# An antibody interface on 3-methyl-2-oxobutanoate hydroxymethyltransferase

The target is a bacterial protein annotated as 3-methyl-2-oxobutanoate hydroxymethyltransferase, possibly a single domain of it.

Target sequence: MKNILLTFAILFSAFVSAQANEVDVKNTINLFFDAFHKQDSVQLKAVATNTVILQTIGADKDGNTVVKTESYSDFIKNIVSIPEEVNFKEKLTSYTIKIDGDMANAWTEYEFWLNGKFSHCGVNSFQLFKDNGEWKIIYLIDTRRKKGCN

Starting Fv: VH: EVQLVESGPALVKPTQTLTLTCSFSGFSLFFAIALLSWIRQPPGKALEWLALIILLPDSGYITYSSSLKTRLTISKDTSKSQVVLTMTNMDPVDTATYYCARHVKNDPAVPDKRSLWGRGTLVTVSS VL: QPVLTQPPSASGTPGQRVTISCSGSSSNNEEMKFSWYQQVPGTAPKLLIYGENRDFSGVPDRFSGSKSATSASLAISGLQSEDEADYYCAARDLSDPSSMVFGGGTKLTVL

Backbone model:
Amino acid sequence: MKNILLTFAILFSAFVSAQANEVDVKNTINLFFDAFHKQDSVQLKAVATNTVILQTIGADKDGNTVVKTESYSDFIKNIVSIPEEVNFKEKLTSYTIKIDGDMANAWTEYEFWLNGKFSHCGVNSFQLFKDNGEWKIIYLIDTRRKKGCN
Amino acid sequence: EVQLVESGPALVKPTQTLTLTCSFSGFSLFFAIALLSWIRQPPGKALEWLALIILLPDSGYITYSSSLKTRLTISKDTSKSQVVLTMTNMDPVDTATYYCARHVKNDPAVPDKRSLWGRGTLVTVSS
Amino acid sequence: QPVLTQPPSASGTPGQRVTISCSGSSSNNEEMKFSWYQQVPGTAPKLLIYGENRDFSGVPDRFSGSKSATSASLAISGLQSEDEADYYCAARDLSDPSSMVFGGGTKLTVL
């Protein structure tokens, strides 16, 4: 009877710790999108490493699927320069998070809205690392599509 | 460096359809939201806004001047970095210099980003 | 659709301060986002002011803007002969960004 109760206490503590780690990863991702929506260059820099890689998958002019890379500093410049008349919102509709020590990945489904109207949906694929107790983004790649949403 | 260039015919006859192309460079559509406009100016008269496009890689949001919307269509070819304005049923009163422009928010954190206008293209509507 | 009213002309002598007003129709008292453009004859318009902020990449600090919910003012201090141009205000209603409008323009003469 004592061994069974001790076993349950150990398992419960591990479960609570795993949930806290996922919440911390989720919080970093939510801080990224909060900064994105507020066009906050300081916070956008703070959630990522200096060497973060940003990519997107799309079609070129011939219809071939390609991967494009942009520097994170150029991405920030593009975001902060969007005029106030453009009301943009990326809504995350799901999170799938995997953690192995100081490494995490997150698969986030999203909808993108412009001026209150649906624009497109897709997925963000994040890689993160834990830097002195804080999760920071080291890689982001996304897709986008107009069909097959919901 | 961001650049915008308007192109199209210098002369159009009444009732014909005008097609103007705005070619742009110096920014990536894969990672950016761009706000573009078409504006015209009749000789010696005020600027008149025609249409707005919020441009994304595979989508966008387009609005037209309410007084002209039945005559205006915008299409885009993001792979060619082009936005195309079509205006039907041209009339001599439509004689103007036509501009495309990119709008940005000025922000001290990004002093290099600025709104730019093309140099314009004069379209004369005459029989 | 909002209507922007500017005086059709303004004048000043070199060194003076000149202001150009822009008032919008206020049928709903919605906040508007204003901008100011300079157009030297024969050239494309140039952005001077977005909201209350000067375009930092080439606009002299003697140009400044102010605004309220439905009006704006462009000020030019230390007026110079090259400031002779047409000045346009433009606005968007932040509640309906689909409506962009220009004022009629103000011709500034430097005497």
């Amino acid at each position: 009877m004592k061994n069974i109760l001790l076993t349950f206490a150990i398992l419960f503590s591990a479960f609570v710790s795993a949930q806290a780690n996922e919440v911390d990863v989720k919080n970093t991702i939510n801080l990224f999108f909060d900064a994105f929506h507020k066009q906050d260059s300081v916070q956008l820099k703070a959630v990522a490493t200096n060497t973060v890689i940003l990519q997107t998958i799309g079609a070129d002019k011939d219809g071939n699927t390609v991967v494009k890379t942009e520097s994170y500093s150029d991405f920030i410049k593009n975001i902060v320069s969007i005029p106030e008349e453009v009301n943009f919102k990326e809504k995350l509709t799901s999170y799938t998070i995997k953690i192995d020590g100081d490494m995490a990945n997150a698969w986030t489904e999203y909808e993108f809205w412009l001026n209150g109207k649906f624009s497109h949906c897709g997925v963000n694929s994040f890689q993160l690392f834990k830097d002195n107790g804080e999760w920071k983004i080291i890689y982001l790649i996304d897709t986008r599509r107009k069909k097959g949403c919901n | 460096e961001v650049q915008l260039v308007e192109s199209g015919p210098a002369l159009v006859k009444p009732t014909q359809t005008l097609t103007l192309t705005c070619s742009f460079s110096g920014f990536s559509l894969f990672f950016a939201i761009a706000l573009l406009s078409w504006i015209r100016q009749p000789p010696g008269k005020a600027l008149e806004w025609l249409a707005l496009i919020i441009l994304l890689p595979d989508s966008g949001y387009i609005t037209y001047s309410s007084s002209l919307k039945t005559r205006l269509t915008i299409s885009k070819d993001t792979s060619k970095s082009q936005v195309v304005l079509t205006m039907t049923n041209m009339d001599p009163v439509d004689t103007a210099t036509y501009y495309c422009a990119r709008h940005v928010k000025n922000d001290p954190a990004v002093p290099d980003k600025r709104s730019l206008w093309g140099r314009g293209t004069l379209v004369t509507v005459s029989s | 659709q909002p209507v922007l009213t500017q005086p059709p002309s303004a004048s000043g002598t070199p060194g003076q301060r000149v202001t150009i007003s822009c008032s919008g129709s206020s049928s709903n008292n919605e906040e508007m986002k204003f901008s100011w453009y300079q157009q030297v004859p024969g050239t494309a318009p140039k952005l001077l002011i977005y909201g209350e902020n000067r375009d930092f990449s080439g606009v002299p600090d003697r140009f400044s803007g102010s605004k309220s919910a439905t009006s704006a003012s462009l000020a030019i201090s230390g007026l110079q002969s090259e400031d002779e141009a047409d000045y346009y205000c433009a606005a968007r209603d932040l509640s309906d960004p689909s409506s962009m409008v220009f004022g009629g323009g103000t011709k500034l003469t430097v005497l």

The site combines a hydrophobic patch (Ile82, Pro83, Val86, Phe88, Phe112, Leu114), a helix ending at Ser81, and charged residues including Glu70, Glu84, Glu85 and Arg144. Antibody residues are marked HC (heavy chain) or LC (light chain) and numbered sequentially along each chain; unmarked residues are the target's. All structures and binding outcomes here are computed, not measured. Each variant is compared with the template, the best design so far.

## CDR-H1, CDR-H2 and their surroundings

HC P57R with HC G60E outperforms the starting design in silico and becomes the template. Where proline rested against Arg144, HC Arg57 reaches Phe36 and Phe75 and forms a salt bridge with Glu70, which may offset its closeness to positive Arg144. HC Glu60 only grazes Leu114, but neither swap is tested alone.

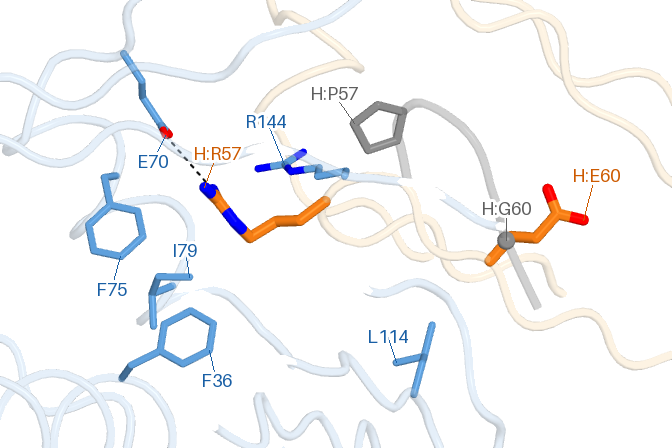
HC P57R and HC G60E near Phe36, Glu70, Phe75 and Leu114, with old side chains gray (overlaid on the new pose), new ones orange and target residues blue. Dashes in these pictures mark polar contacts in a single prediction; the text counts only contacts that most of the models share.

HC F31W plus HC L56I is predicted to be deleterious. Tryptophan keeps Glu70 but trades Lys68 and Thr69 for Gln55. Isoleucine holds Phe88 and Phe112 while losing Ile82 and Leu114, perhaps because it branches closer to the backbone than leucine.

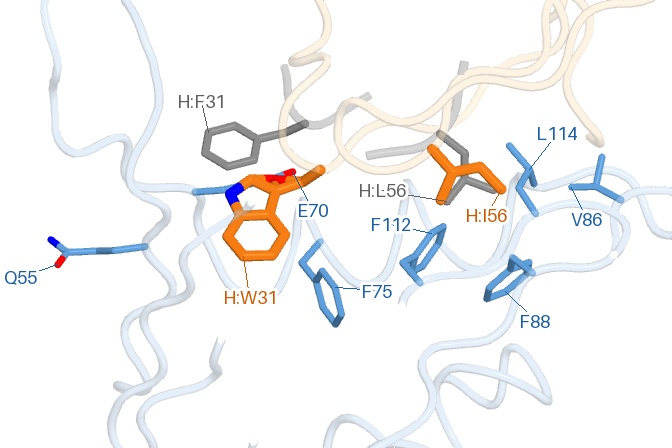
HC F31W and HC L56I with Gln55, Glu70, Phe88 and Phe112.

With HC S59K and LC P97S, predicted binding is greatly reduced. The small HC Ser59 fits against Phe112 and Leu114, whereas lysine lies along Arg144, plausibly a poor match in size and charge. LC position 97 merely exchanges a faint contact with Glu85 for one with Asn115.

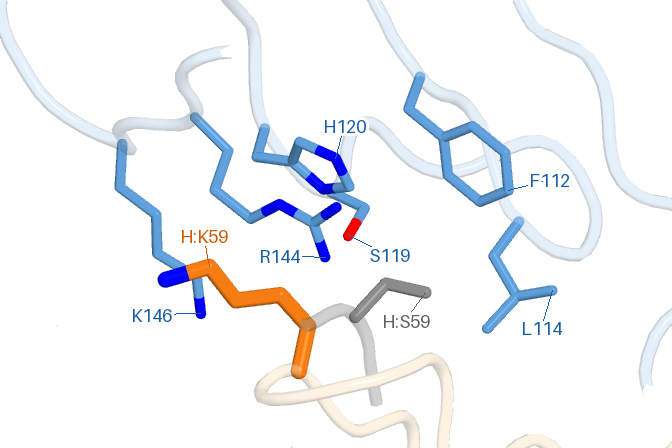
HC S59K among Phe112, Leu114 and Arg144.

The variant carrying HC A32Y and HC D58E underperforms in silico. Tyrosine loses alanine's light touch on Asn78. Glutamate still meets Arg144 but lacks aspartate's salt bridge, suggesting that length matters as well as charge.

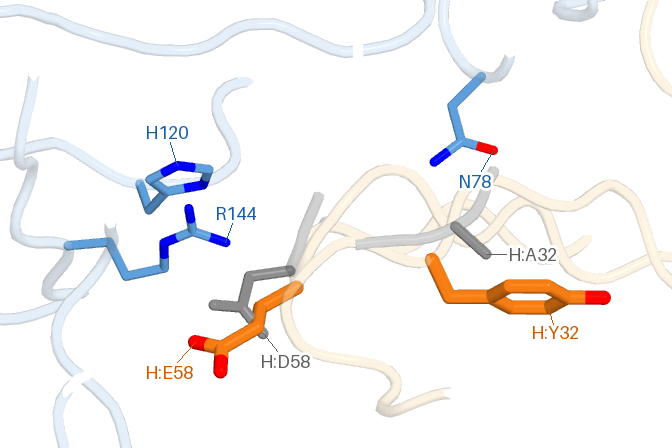
HC D58E and HC A32Y with Asn78, His120 and Arg144.

Pairing HC F31L with HC D58Y is computed to be strongly unfavorable. Leucine gives up Lys68 and Thr69 for Leu54. Tyrosine lies against Arg144 and gains a backbone hydrogen bond with Lys146, but cannot supply the salt bridge. HC Leu56 also leaves Ile82 and Phe88.

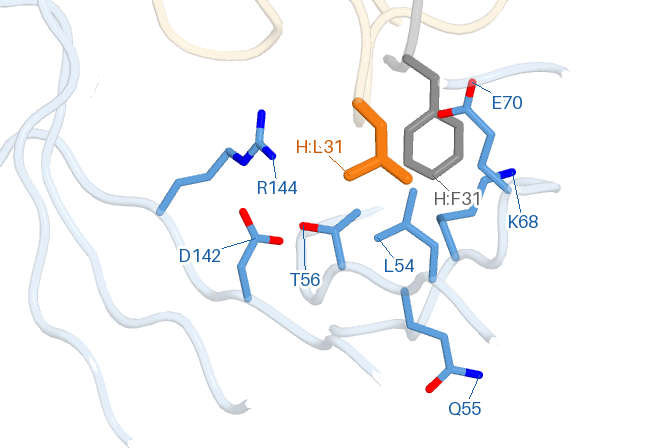
HC F31L beside Leu54, Lys68 and Glu70.

HC R57K and LC R92T together reduce predicted binding. Lysine leaves Phe36, Phe75 and Glu70 to pair with Glu90 and Asp142, while the short, neutral threonine loses the salt bridge to Glu85. The new ion pairs apparently do not cover these losses.

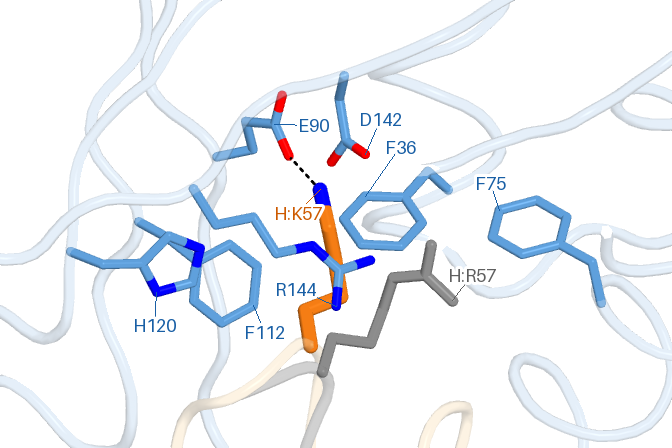
HC R57K with Phe36, Phe75, Glu90 and Asp142.

## CDR-H3 and the helical edge

HC E60K with HC H103P is predicted to be deleterious. Both positions only skim the target, before and after, yet the pose shifts and HC Leu35 loses Pro83 and Val86. Proline may act indirectly by constraining the loop backbone.

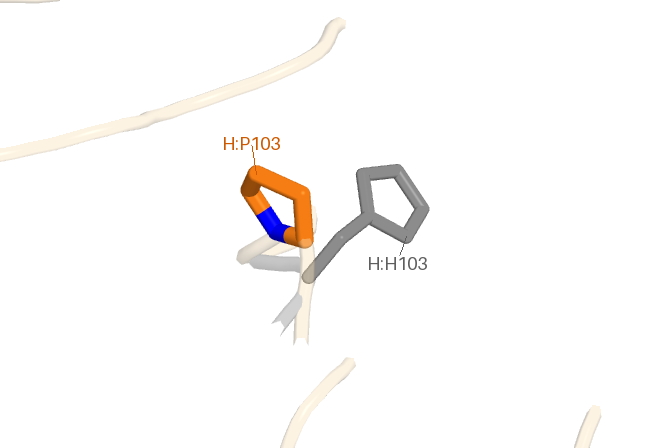
HC H103P, with the old binder overlaid on the new pose and no target residue near enough to draw.

HC D107H with HC A109E is predicted to be beneficial, and this variant becomes the template. Histidine keeps aspartate's contact with Val80. Alanine had no stable partner, whereas HC Glu109 reaches Ser41 and forms a salt bridge with Lys45. That added pairing is a plausible, though unisolated, source of the gain.

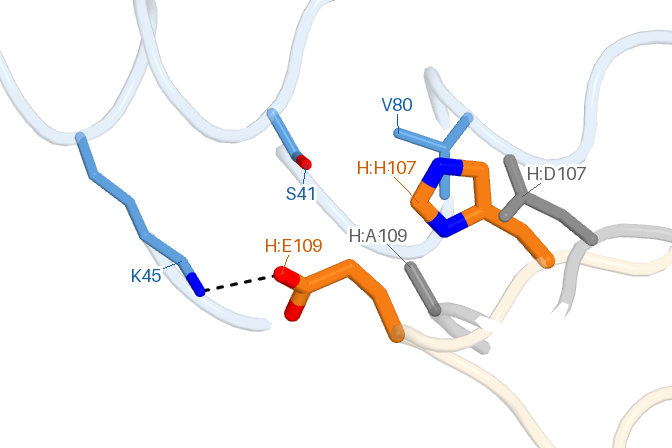
HC A109E and HC D107H with Ser41, Lys45 and Val80.

HC L35F and HC K105R improve predicted binding, and both enter the template. Phenylalanine covers Pro83 and Val86 as leucine did, but offers a broader surface. Arginine preserves the backbone-to-backbone hydrogen bond with Ser81, adding a hydrogen bond to Gln39 and contact with Glu84. HC Ile33 also gains Pro83, so packing and polar contacts may both contribute.

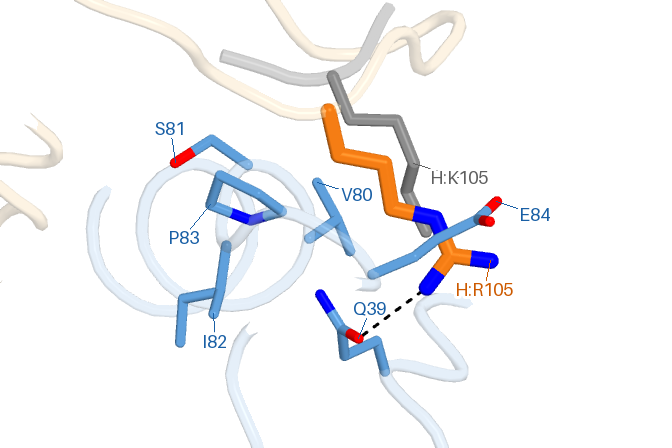
HC K105R near Gln39, Ser81 and Glu84.

## The hydrophobic patch and its rim

Combining HC R57K with LC P97I leaves predicted binding about unchanged, so the template stays. In this template, HC Arg57 sits near Arg144 without its earlier partners. Lysine remains near that like charge while touching Phe36 and Phe112, and isoleucine adds contact with Glu85, to no evident benefit. This hints that LC R92T was the liability in the earlier pairing, although the templates differ.

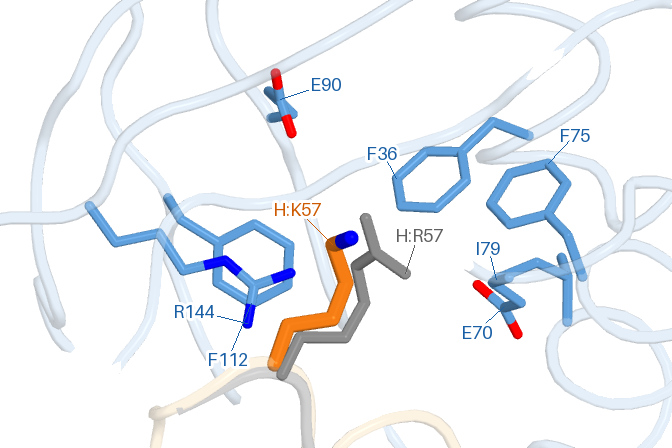
HC R57K with Phe36, Phe112 and Arg144.

HC I54D plus HC D58E underperforms by a wide margin in silico. Aspartate loses isoleucine's contact with Val86 and puts a charge beside Leu114, where shedding water is probably costly. Glutamate again lacks the Arg144 salt bridge, the backbone hydrogen bond with Lys146 disappears, and the pose shifts.

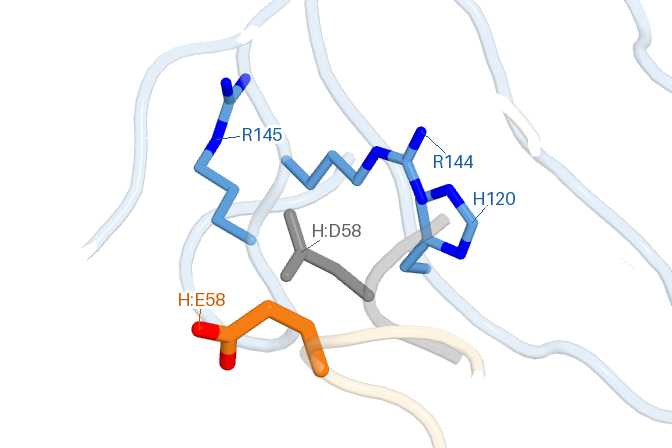
HC D58E near His120, Arg144 and Arg145, with the old binder overlaid on the new pose.

HC A32Y with HC H107F is computed to be strongly unfavorable. Tyrosine now rests on Asn78, which alanine only brushed, and phenylalanine retains Val80, so the local contacts do not explain the drop. Elsewhere, HC Ile33 loses Pro83 and Val86 and HC Arg105 loses its bond to Gln39, suggesting that the added bulk disturbs neighbors.

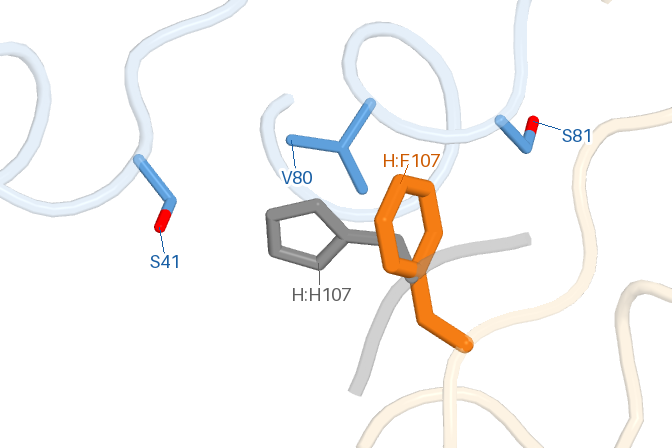
HC H107F beside Ser41, Val80 and Ser81.

For HC L56R with HC V104L, predicted binding is sharply reduced. Arginine forfeits leucine's packing against Ile82, Phe88 and Phe112 and ends up near the like-charged Arg144. HC position 104 stays at the fringe of Ser81 and Pro83, making the arginine the likelier cause.

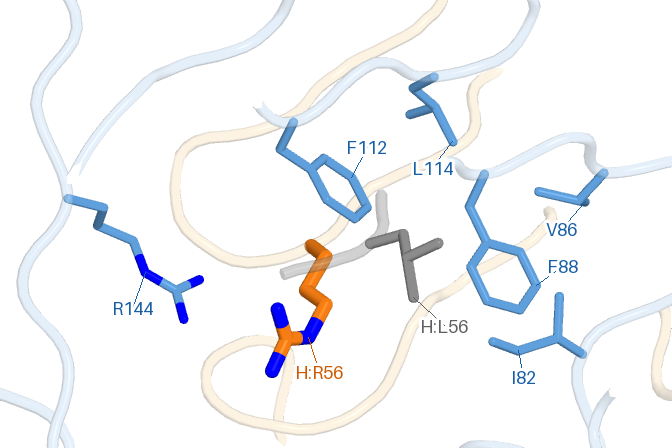
HC L56R with Ile82, Phe88, Phe112 and Arg144.

HC I54F and HC D58N together are predicted to be highly deleterious. Phenylalanine keeps Val86 and Leu114 but may crowd the patch, since HC Ile33 loses Pro83 and Val86 and HC Leu56 loses Ile82. Neutral asparagine scarcely reaches Arg144, giving up both the salt bridge and the backbone bond with Lys146.

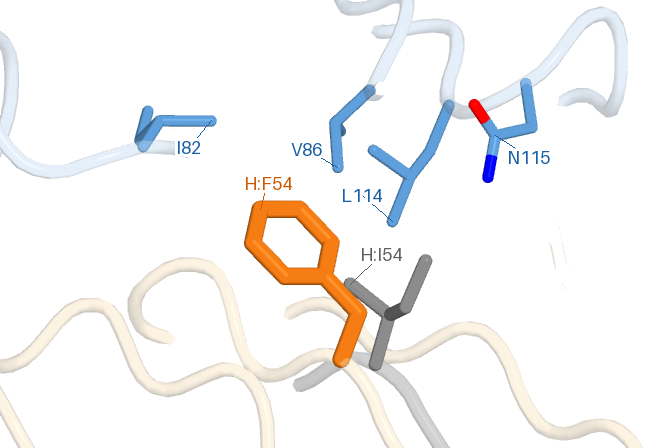
HC I54F among Ile82, Val86, Leu114 and Asn115.

## The whole interface

The best design carries HC L35F, P57R, G60E, K105R, D107H and A109E, with LC unchanged. It far outperforms the starting Fv in silico, and its interface is predicted with confidence.

Final Fv: VH: EVQLVESGPALVKPTQTLTLTCSFSGFSLFFAIAFLSWIRQPPGKALEWLALIILLRDSEYITYSSSLKTRLTISKDTSKSQVVLTMTNMDPVDTATYYCARHVRNHPEVPDKRSLWGRGTLVTVSS VL: QPVLTQPPSASGTPGQRVTISCSGSSSNNEEMKFSWYQQVPGTAPKLLIYGENRDFSGVPDRFSGSKSATSASLAISGLQSEDEADYYCAARDLSDPSSMVFGGGTKLTVL

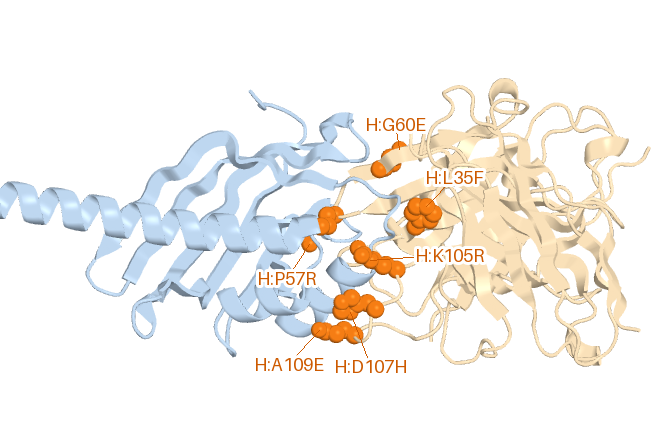
The final complex, with the target pale blue, the binder pale orange and side chains that differ from the start as orange spheres.

The predictions favor a closely fitted hydrophobic center: aliphatic HC Ile33, HC Ile54 and HC Leu56 on the patch, aromatic HC Phe35 over Pro83 and Val86, and small HC Ser59 beside Phe112. HC Phe31 extends the packing along Lys68 to Glu70.

Around this center, they favor polar side chains of suitable reach: HC Asp58 for Arg144, HC Glu109 for Lys45, HC Arg105 for Gln39 and Ser81, and basic LC Lys33 and LC Arg92 facing Glu84 and Glu85. HC position 57 appears to accept either arginine or lysine.

Because the swaps come in pairs, single-position preferences remain inferences. With that caution, the predictions argue against replacing HC Asp58, even with glutamate, and against putting charge at HC positions 54, 56 or 59, extra bulk at HC positions 32 or 54, or proline at HC position 103.